Biochemist: The target is a zinc finger PHD-type domain-containing protein from Encephalitozoon.

Target sequence: MHPGYGESIRCYCRLGSEDPDMLHCDTCGNWLHTVCCGFFSNKDRRIPRREFSCFYCTRHITKADSADALFRRILSIVYTEGLKNKVWLCHRLGITEWQSSKQTRKMADEGFIRVVGKHRAISYEVVKTQETKDKIRSYFGA

Starting minibinder: QNKEELLKEIMRRLFRRQRAILAALIASLSSDSDDDDDFTYEIYQRFNEYMWERYKELRKRIFGQ

Here is the predicted structure of the unmutated complex.
């Protein structure tokens, strides 16, 4: 059986690993990552309190939507936990090394992380400026 | 497979019912603006966390591992 198959998590990012904040869809019964839904946390005032319906239930999910959801989740994780290395990101999210490299490069290109060190001693520094905070907010539609 | 879909439907109905009860209790016990204060948001966060943990525990007991 595929690792996420038959589990309770069915999110736009297509990954079954758990996040600290999870959001239940009252229409389909699936659990989703709160940040993949575009909310900063379960304290985000934009979350409907009485009933929440996910995008699978209310509209079509495109490949671009899934990619955006994954990137929001990665930004949230890296901004709060840091980025130890690409292998760590693979295991943290359950993604391939190719995807980890792609996402790491995107974050660096957009200024969210900075590569530190040389050769085999490469590490990453998370850039926490007002500019990067504003850019993160725009990814969450805030 | 059949059991997993049944469990998901049971939990969906339970979660919807419990959320409605919680919302009614907050409204009846709050003097005003229950939707806007930080305490109300904290209660809903804790409820979501509780329901998520209960669901995981039930899945483990029903399907093993």
């Amino acid at each position: 059986m595929h690792p996420g198959y038959g589990e309770s998590i069915r999110c736009y990012c297509r990954l079954g690993s758990e996040d600290p904040d999870m959001l239940h869809c009252d229409t389909c019964g699936n659990w989703l990552h709160t940040v993949c839904c575009g909310f900063f946390s379960n304290k985000d005032r934009r979350i409907p309190r009485r009933e929440f319906s996910c995008f699978y239930c209310t509209r079509h999910i495109t490949k671009a939507d899934s990619a955006d959801a994954l990137f929001r989740r990665i930004l949230s994780i890296v901004y709060t936990e840091g980025l130890k290395n690409k292998v760590w990101l693979c295991h943290r999210l359950g993604i391939t090394e190719w995807q980890s490299s792609k996402q790491t490069r995107k974050m660096a290109d957009e200024g969210f992380i900075r590569v530190v060190g040389k050769h085999r001693a490469i590490s990453y520094e998370v850039v926490k400026t007002q500019e990067t905070k504003d850019k993160i907010r725009s990814y969450f539609g805030a | 497979q059949n059991k997993e879909e049944l469990l998901k439907e049971i939990m969906r109905r339970l979660f919807r019912r419990q959320r409605a009860i919680l919302a009614a209790l907050i409204a009846s016990l709050s003097s005003d603006s229950d939707d806007d204060d930080d305490f109300t948001y904290e209660i809903y966060q804790r409820f979501n966390e509780y329901m998520w943990e209960r669901y995981k525990e039930l899945r483990k007991r029903i399907f093993g591992q």

Structural biologist: Every structure and change in binding described here is predicted, not measured.

Biochemist: What do the binder replacements Glu4→Tyr, Asn48→Leu and Met51→Phe do?

Structural biologist: They are predicted to weaken binding. Originally, Glu4 in helix 1 touches target Gly6, and Met51 in helix 2 touches target Trp31. The variant cannot be placed reliably, so the cause is unclear.

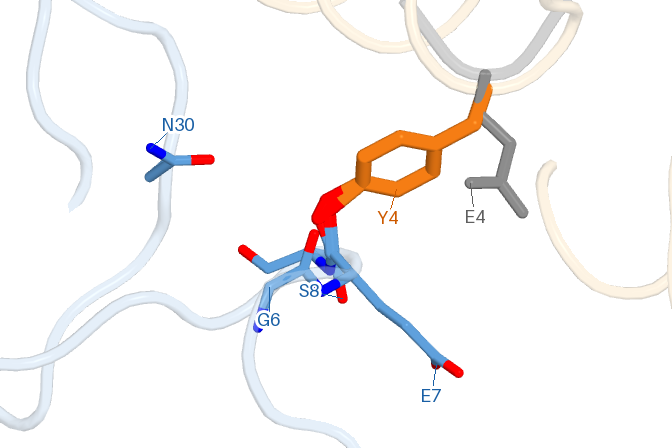
Glu4→Tyr, with the old side chain gray, the new one orange, and target Gly6, Glu7, Ser8 and Asn30 blue. Here and below, any dashes link polar atoms that lie close in one sampled model; some don't hold up in repeat predictions, and the text doesn't count them.

Biochemist: And Tyr41→Asp with Tyr55→Trp, in helix 2?

Structural biologist: Predicted binding is greatly improved, and this becomes the parent sequence. Tyr41 lies against target Arg45 and Arg49, whereas Asp41 meets Lys43 and forms a salt bridge with Arg45. Trp55 keeps the contacts with target Ser8 and Trp31, adding a hydrogen bond to Ser8. Charge pairing and the larger ring may both help.

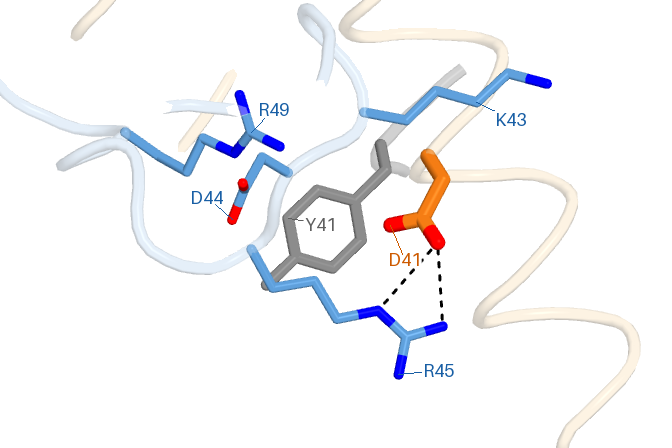
Tyr41→Asp beside target Lys43, Arg45 and Arg49.

Biochemist: What about Phe15→Gln, Arg16→Leu and Glu42→Trp?

Structural biologist: Predicted binding is sharply reduced. In helix 1, Gln15 hydrogen-bonds to target His24 but loses phenylalanine's contact with Trp31. The other replacements remove salt bridges to target Glu51 and Lys43, which may add to the cost.

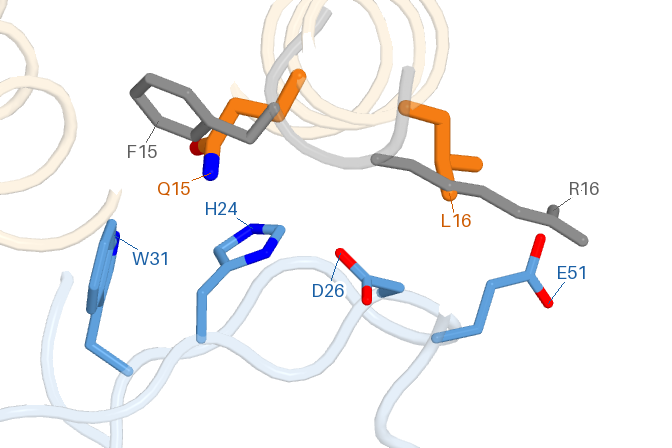
Phe15→Gln and Arg16→Leu with target His24, Asp26, Trp31 and Glu51.

Biochemist: How do Arg19→Asp, Met51→Tyr and Arg59→Tyr fare?

Structural biologist: They are predicted to weaken binding greatly, and no dependable complex emerges. In the parent sequence, Arg19 pairs with target Asp26, and Arg59 with target Glu7. An aspartate at 19 would probably repel Asp26.

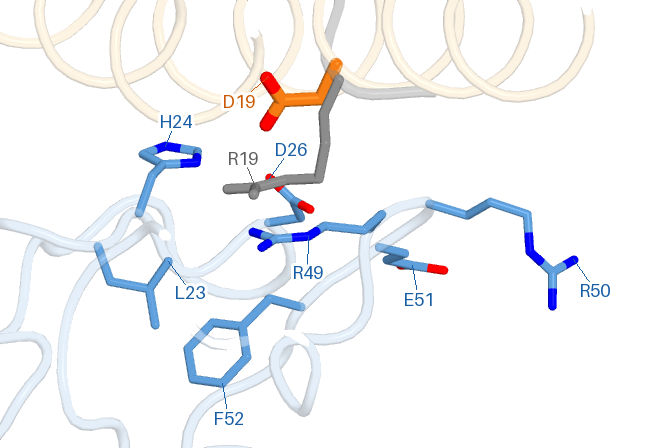
Arg19→Asp overlaid on the parent's pose, near target His24, Asp26 and Glu51.

Biochemist: What follows from Arg12→Met and Phe15→Arg, in helix 1?

Structural biologist: Predicted binding is much reduced. Met12 cannot make arginine's hydrogen bond to the target's Asp26 backbone. Arg15 gains a salt bridge to Asp26 but gives up target Trp31, so the new charge pair apparently fails to compensate.

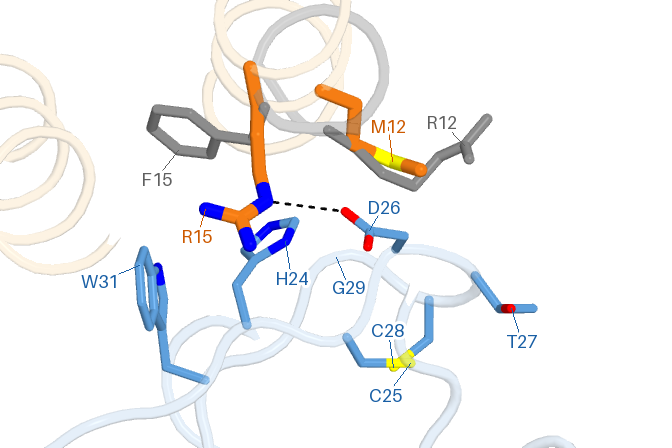
Arg12→Met and Phe15→Arg with target His24, Asp26 and Trp31.

Biochemist: And Arg12→Ser with Tyr44→Val?

Structural biologist: This step is predicted to weaken binding substantially. Ser12 only grazes the target stretch around Asp26 where arginine rests, and Val44 loses tyrosine's contact with target Arg49. Both may be too short.

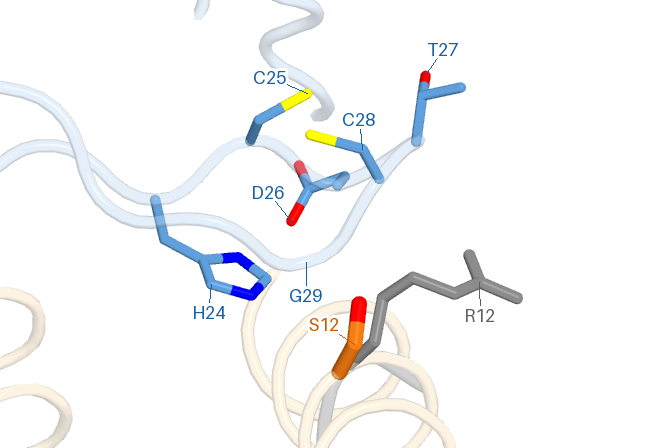
Arg12→Ser beside target His24 through Gly29.

Biochemist: What about Phe15→Ser, Asp41→Tyr and Trp55→Leu?

Structural biologist: Predicted binding is greatly reduced. The variant's placement is uncertain, but it lacks two rings that meet target Trp31 and an acid that pairs with target Arg45, all plausible losses.

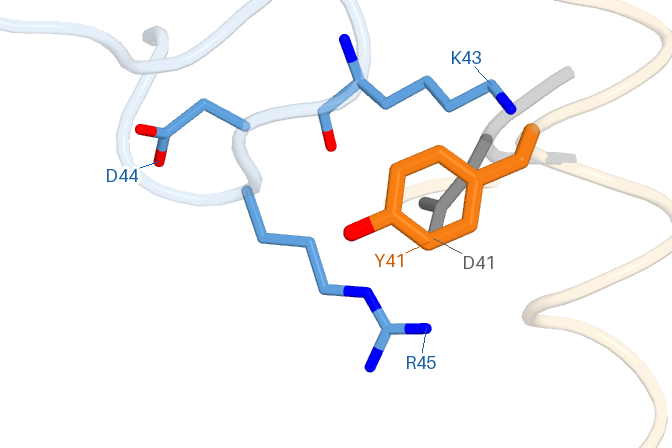
Asp41→Tyr overlaid on the parent's pose, near target Lys43, Asp44 and Arg45.

Biochemist: How does Arg19→Glu with Gln45→Tyr compare?

Structural biologist: The pair is predicted to weaken binding severely, leaving no trustworthy arrangement. Glu19 would bring negative charge toward target Asp26, while Tyr45 replaces a glutamine that hydrogen-bonds to target Asp21, Asn42 and Lys43.

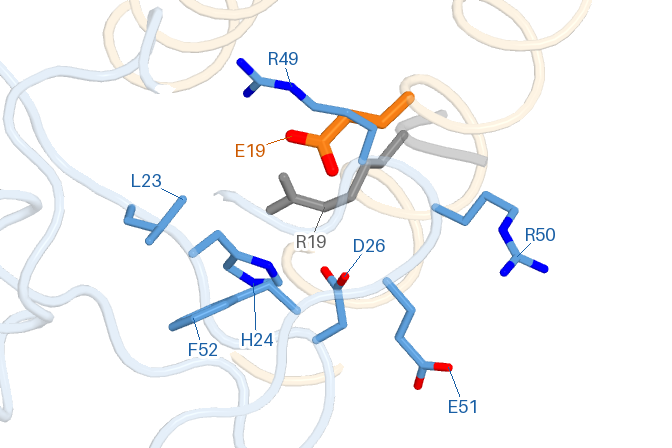
Arg19→Glu overlaid on the parent's pose, near target Asp26, Arg50 and Glu51.

Biochemist: And Phe15→Tyr, Tyr44→Arg and Trp55→Tyr?

Structural biologist: Predicted binding is much reduced. Both new tyrosines retain their predecessors' contacts, including the hydrogen bond to target Ser8. Arg44, however, puts a positive charge where a ring lay against target Arg49, so repulsion may contribute.

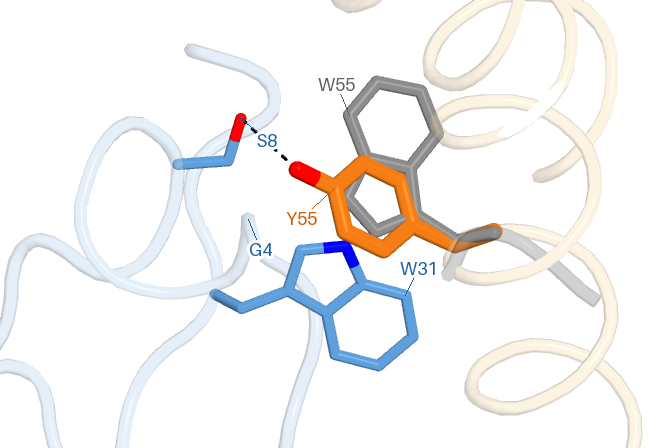
Trp55→Tyr with target Gly4, Ser8 and Trp31.

Biochemist: What if Phe15→Tyr comes with Asp37→Glu?

Structural biologist: Again, predicted binding is sharply reduced. Tyr15 still meets target His24 and Trp31, now also touching Asp26, and the longer Glu37 gains a salt bridge to target Arg45. Binder Arg19 loses contacts with target His24, Asp26 and Arg50; perhaps the added hydroxyl disturbs it.

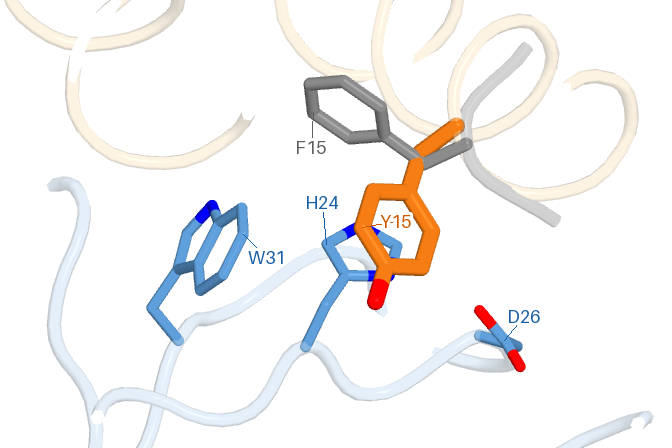
Phe15→Tyr with target His24, Asp26 and Trp31.

Biochemist: What do Arg12→Asp, Asp41→Gln and Arg59→Gln do?

Structural biologist: They are predicted to weaken binding greatly. There is no reliable complex to inspect, but the glutamines cannot keep salt bridges to target Arg45 and Glu7, and Asp12 might repel target Asp26.

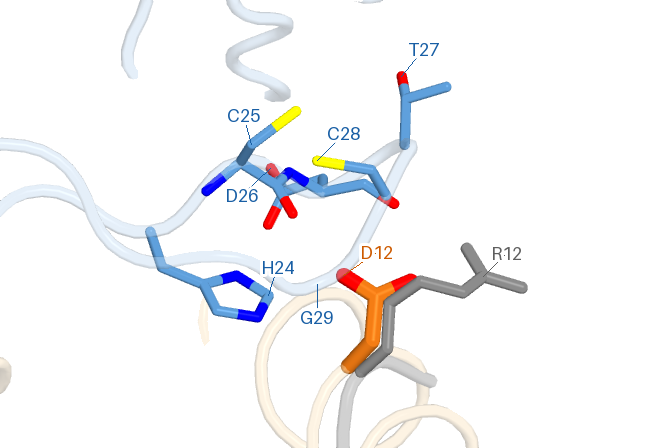
Arg12→Asp overlaid on the parent's pose, near target His24 through Gly29.

Biochemist: And Arg16→Lys, Tyr44→Phe and Met51→Arg?

Structural biologist: Predicted binding is substantially reduced, which their own contacts do not explain. Lys16 still pairs with target Glu51, Phe44 meets target Arg49, and Arg51 touches target Trp31. Elsewhere, binder Gln45 loses hydrogen bonds.

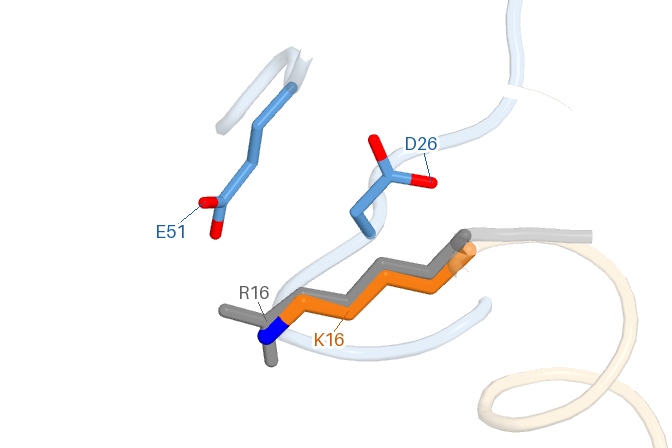
Arg16→Lys with target Asp26 and Glu51.

Biochemist: How about Arg12→Gln, Glu42→Met and Lys56→Asn?

Structural biologist: This step is predicted to weaken binding sharply. Gln12 preserves the hydrogen bond to the target's Asp26 backbone, but the other replacements forfeit salt bridges to target Lys43 and Glu18. Binder Phe15 also loses target Trp31, another possible cost.

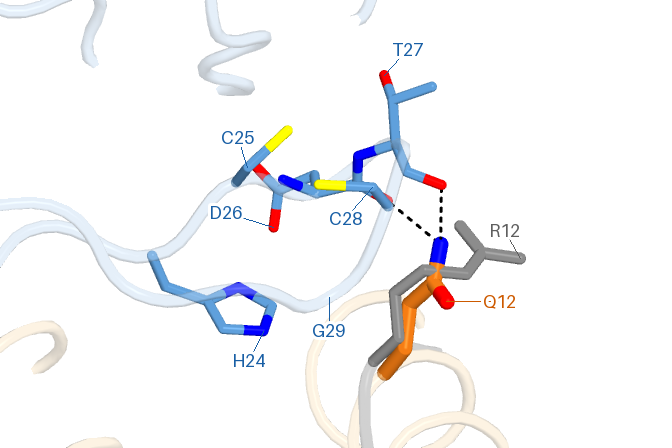
Arg12→Gln beside target His24 through Gly29.

Biochemist: What happens with Phe15→Leu, Arg19→Phe and Trp52→Tyr?

Structural biologist: Predicted binding is greatly reduced, and the binder's position is unresolved. Phe19 cannot form arginine's salt bridge with target Asp26, and the smaller Tyr52 may cover less of target Ile9, Met22 and Trp31.

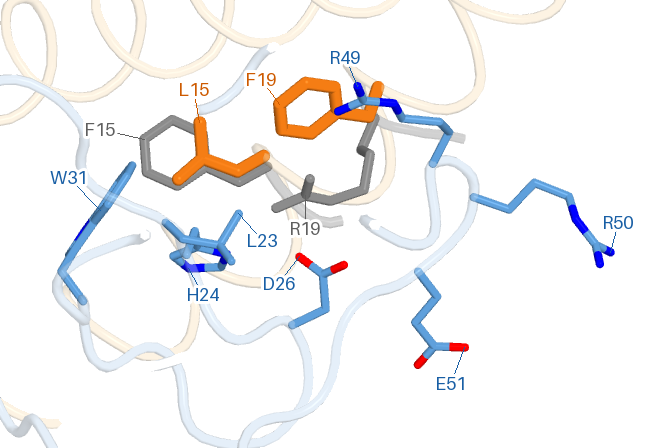
Arg19→Phe and Phe15→Leu overlaid on the parent's pose, near target His24, Asp26 and Trp31.

Biochemist: And Ala23→Glu, Gln45→Gly and Asn48→Arg?

Structural biologist: Together they are predicted to strengthen binding, and all three enter the parent sequence. Asn48 simply touches target Asn42, whereas Arg48 hydrogen-bonds to the target backbone at Asn42 and Pro48 and lies against Ile47. That reach may outweigh the loss of Gln45's hydrogen bonds, though no replacement is tested alone. Glu23 only skims target Arg49 and Arg50, where alanine rested, and binder Arg12 largely disengages.

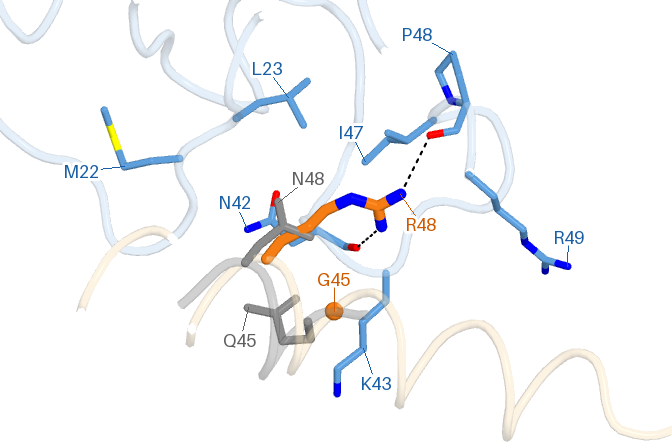
Asn48→Arg and Gln45→Gly with target Asn42, Lys43, Ile47 and Pro48.

Biochemist: What about Arg19→Gln, Glu23→Ala and Lys56→Glu?

Structural biologist: Predicted binding is much reduced, with no convincing placement. Gln19 lacks the charge that pairs with target Asp26, and Glu56 would probably repel target Glu18, lysine's former partner.

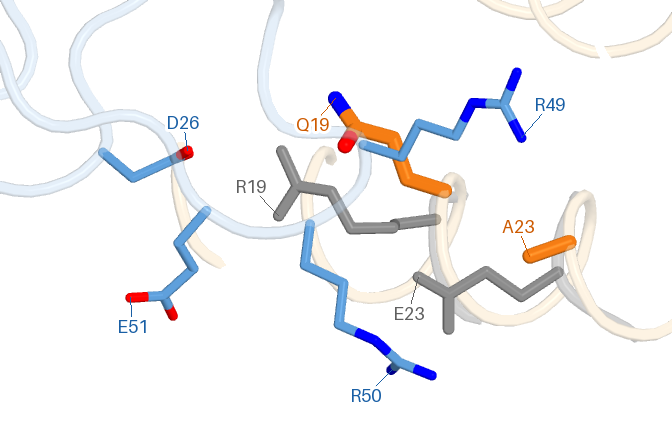
Arg19→Gln and Glu23→Ala overlaid on the parent's pose, near target Asp26, Arg49 and Arg50.

Biochemist: And Glu4→Ile, Arg12→Pro and Glu42→Asn?

Structural biologist: They are predicted to weaken binding. Ile4 removes a like charge beside target Glu7, but Asn42 trades a salt bridge with target Lys43 for a hydrogen bond. Pro12 gains contact with target His24 and Asp26, yet may strain helix 1.

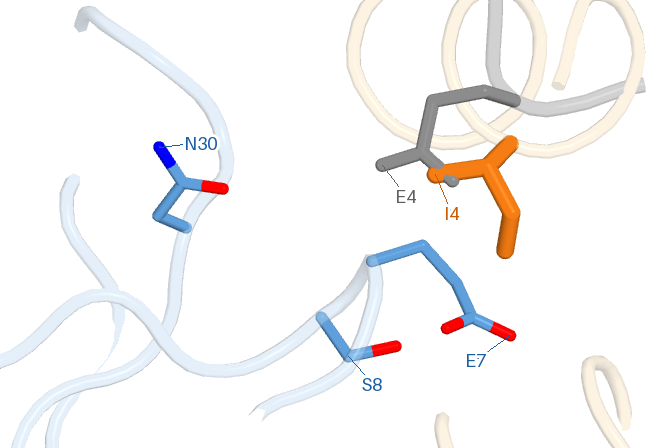
Glu4→Ile with target Glu7, Ser8 and Asn30.

Biochemist: Which design is best overall?

Structural biologist: The one carrying Ala23→Glu, Tyr41→Asp, Gln45→Gly, Asn48→Arg and Tyr55→Trp. Its predicted binding is greatly improved over the start, and its interface is modelled with confidence.

Its sequence: QNKEELLKEIMRRLFRRQRAILEALIASLSSDSDDDDDFTDEIYGRFREYMWERWKELRKRIFGQ

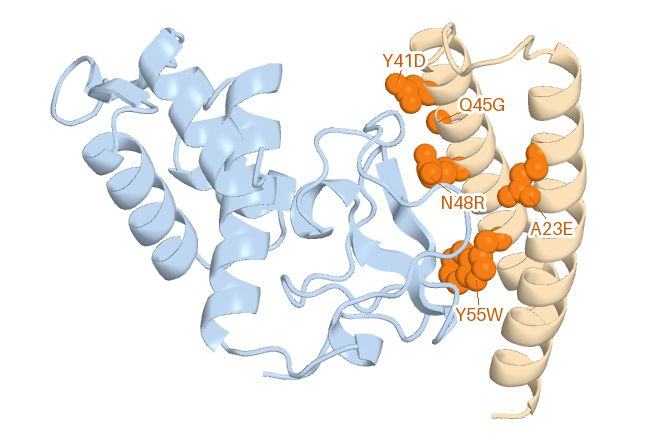
The final complex, with the target pale blue, the binder pale orange and side chains that differ from the start as orange spheres.

Biochemist: What does this target want from a binder?

Structural biologist: The predictions favor an aromatic cluster flanked by matched charges, although individual roles are inferred because every step combines replacements. Binder Phe15, Trp52 and Trp55 surround target Trp31. Positive side chains at binder positions 19 and 56 pair with target Asp26 and Glu18, while acids at binder positions 37, 38, 41 and 42 face the target's basic loop at Lys43, Arg45 and Arg49. Along that loop, binder Tyr44 supplies a ring against Arg49, and binder Arg48 a long hydrogen-bond donor that reaches the backbone.

The predictions disfavor variants that replace binder Arg19, alter Phe15 even to tyrosine, put a short or positive side chain at 44, or remove the charges at 41, 42 and 56.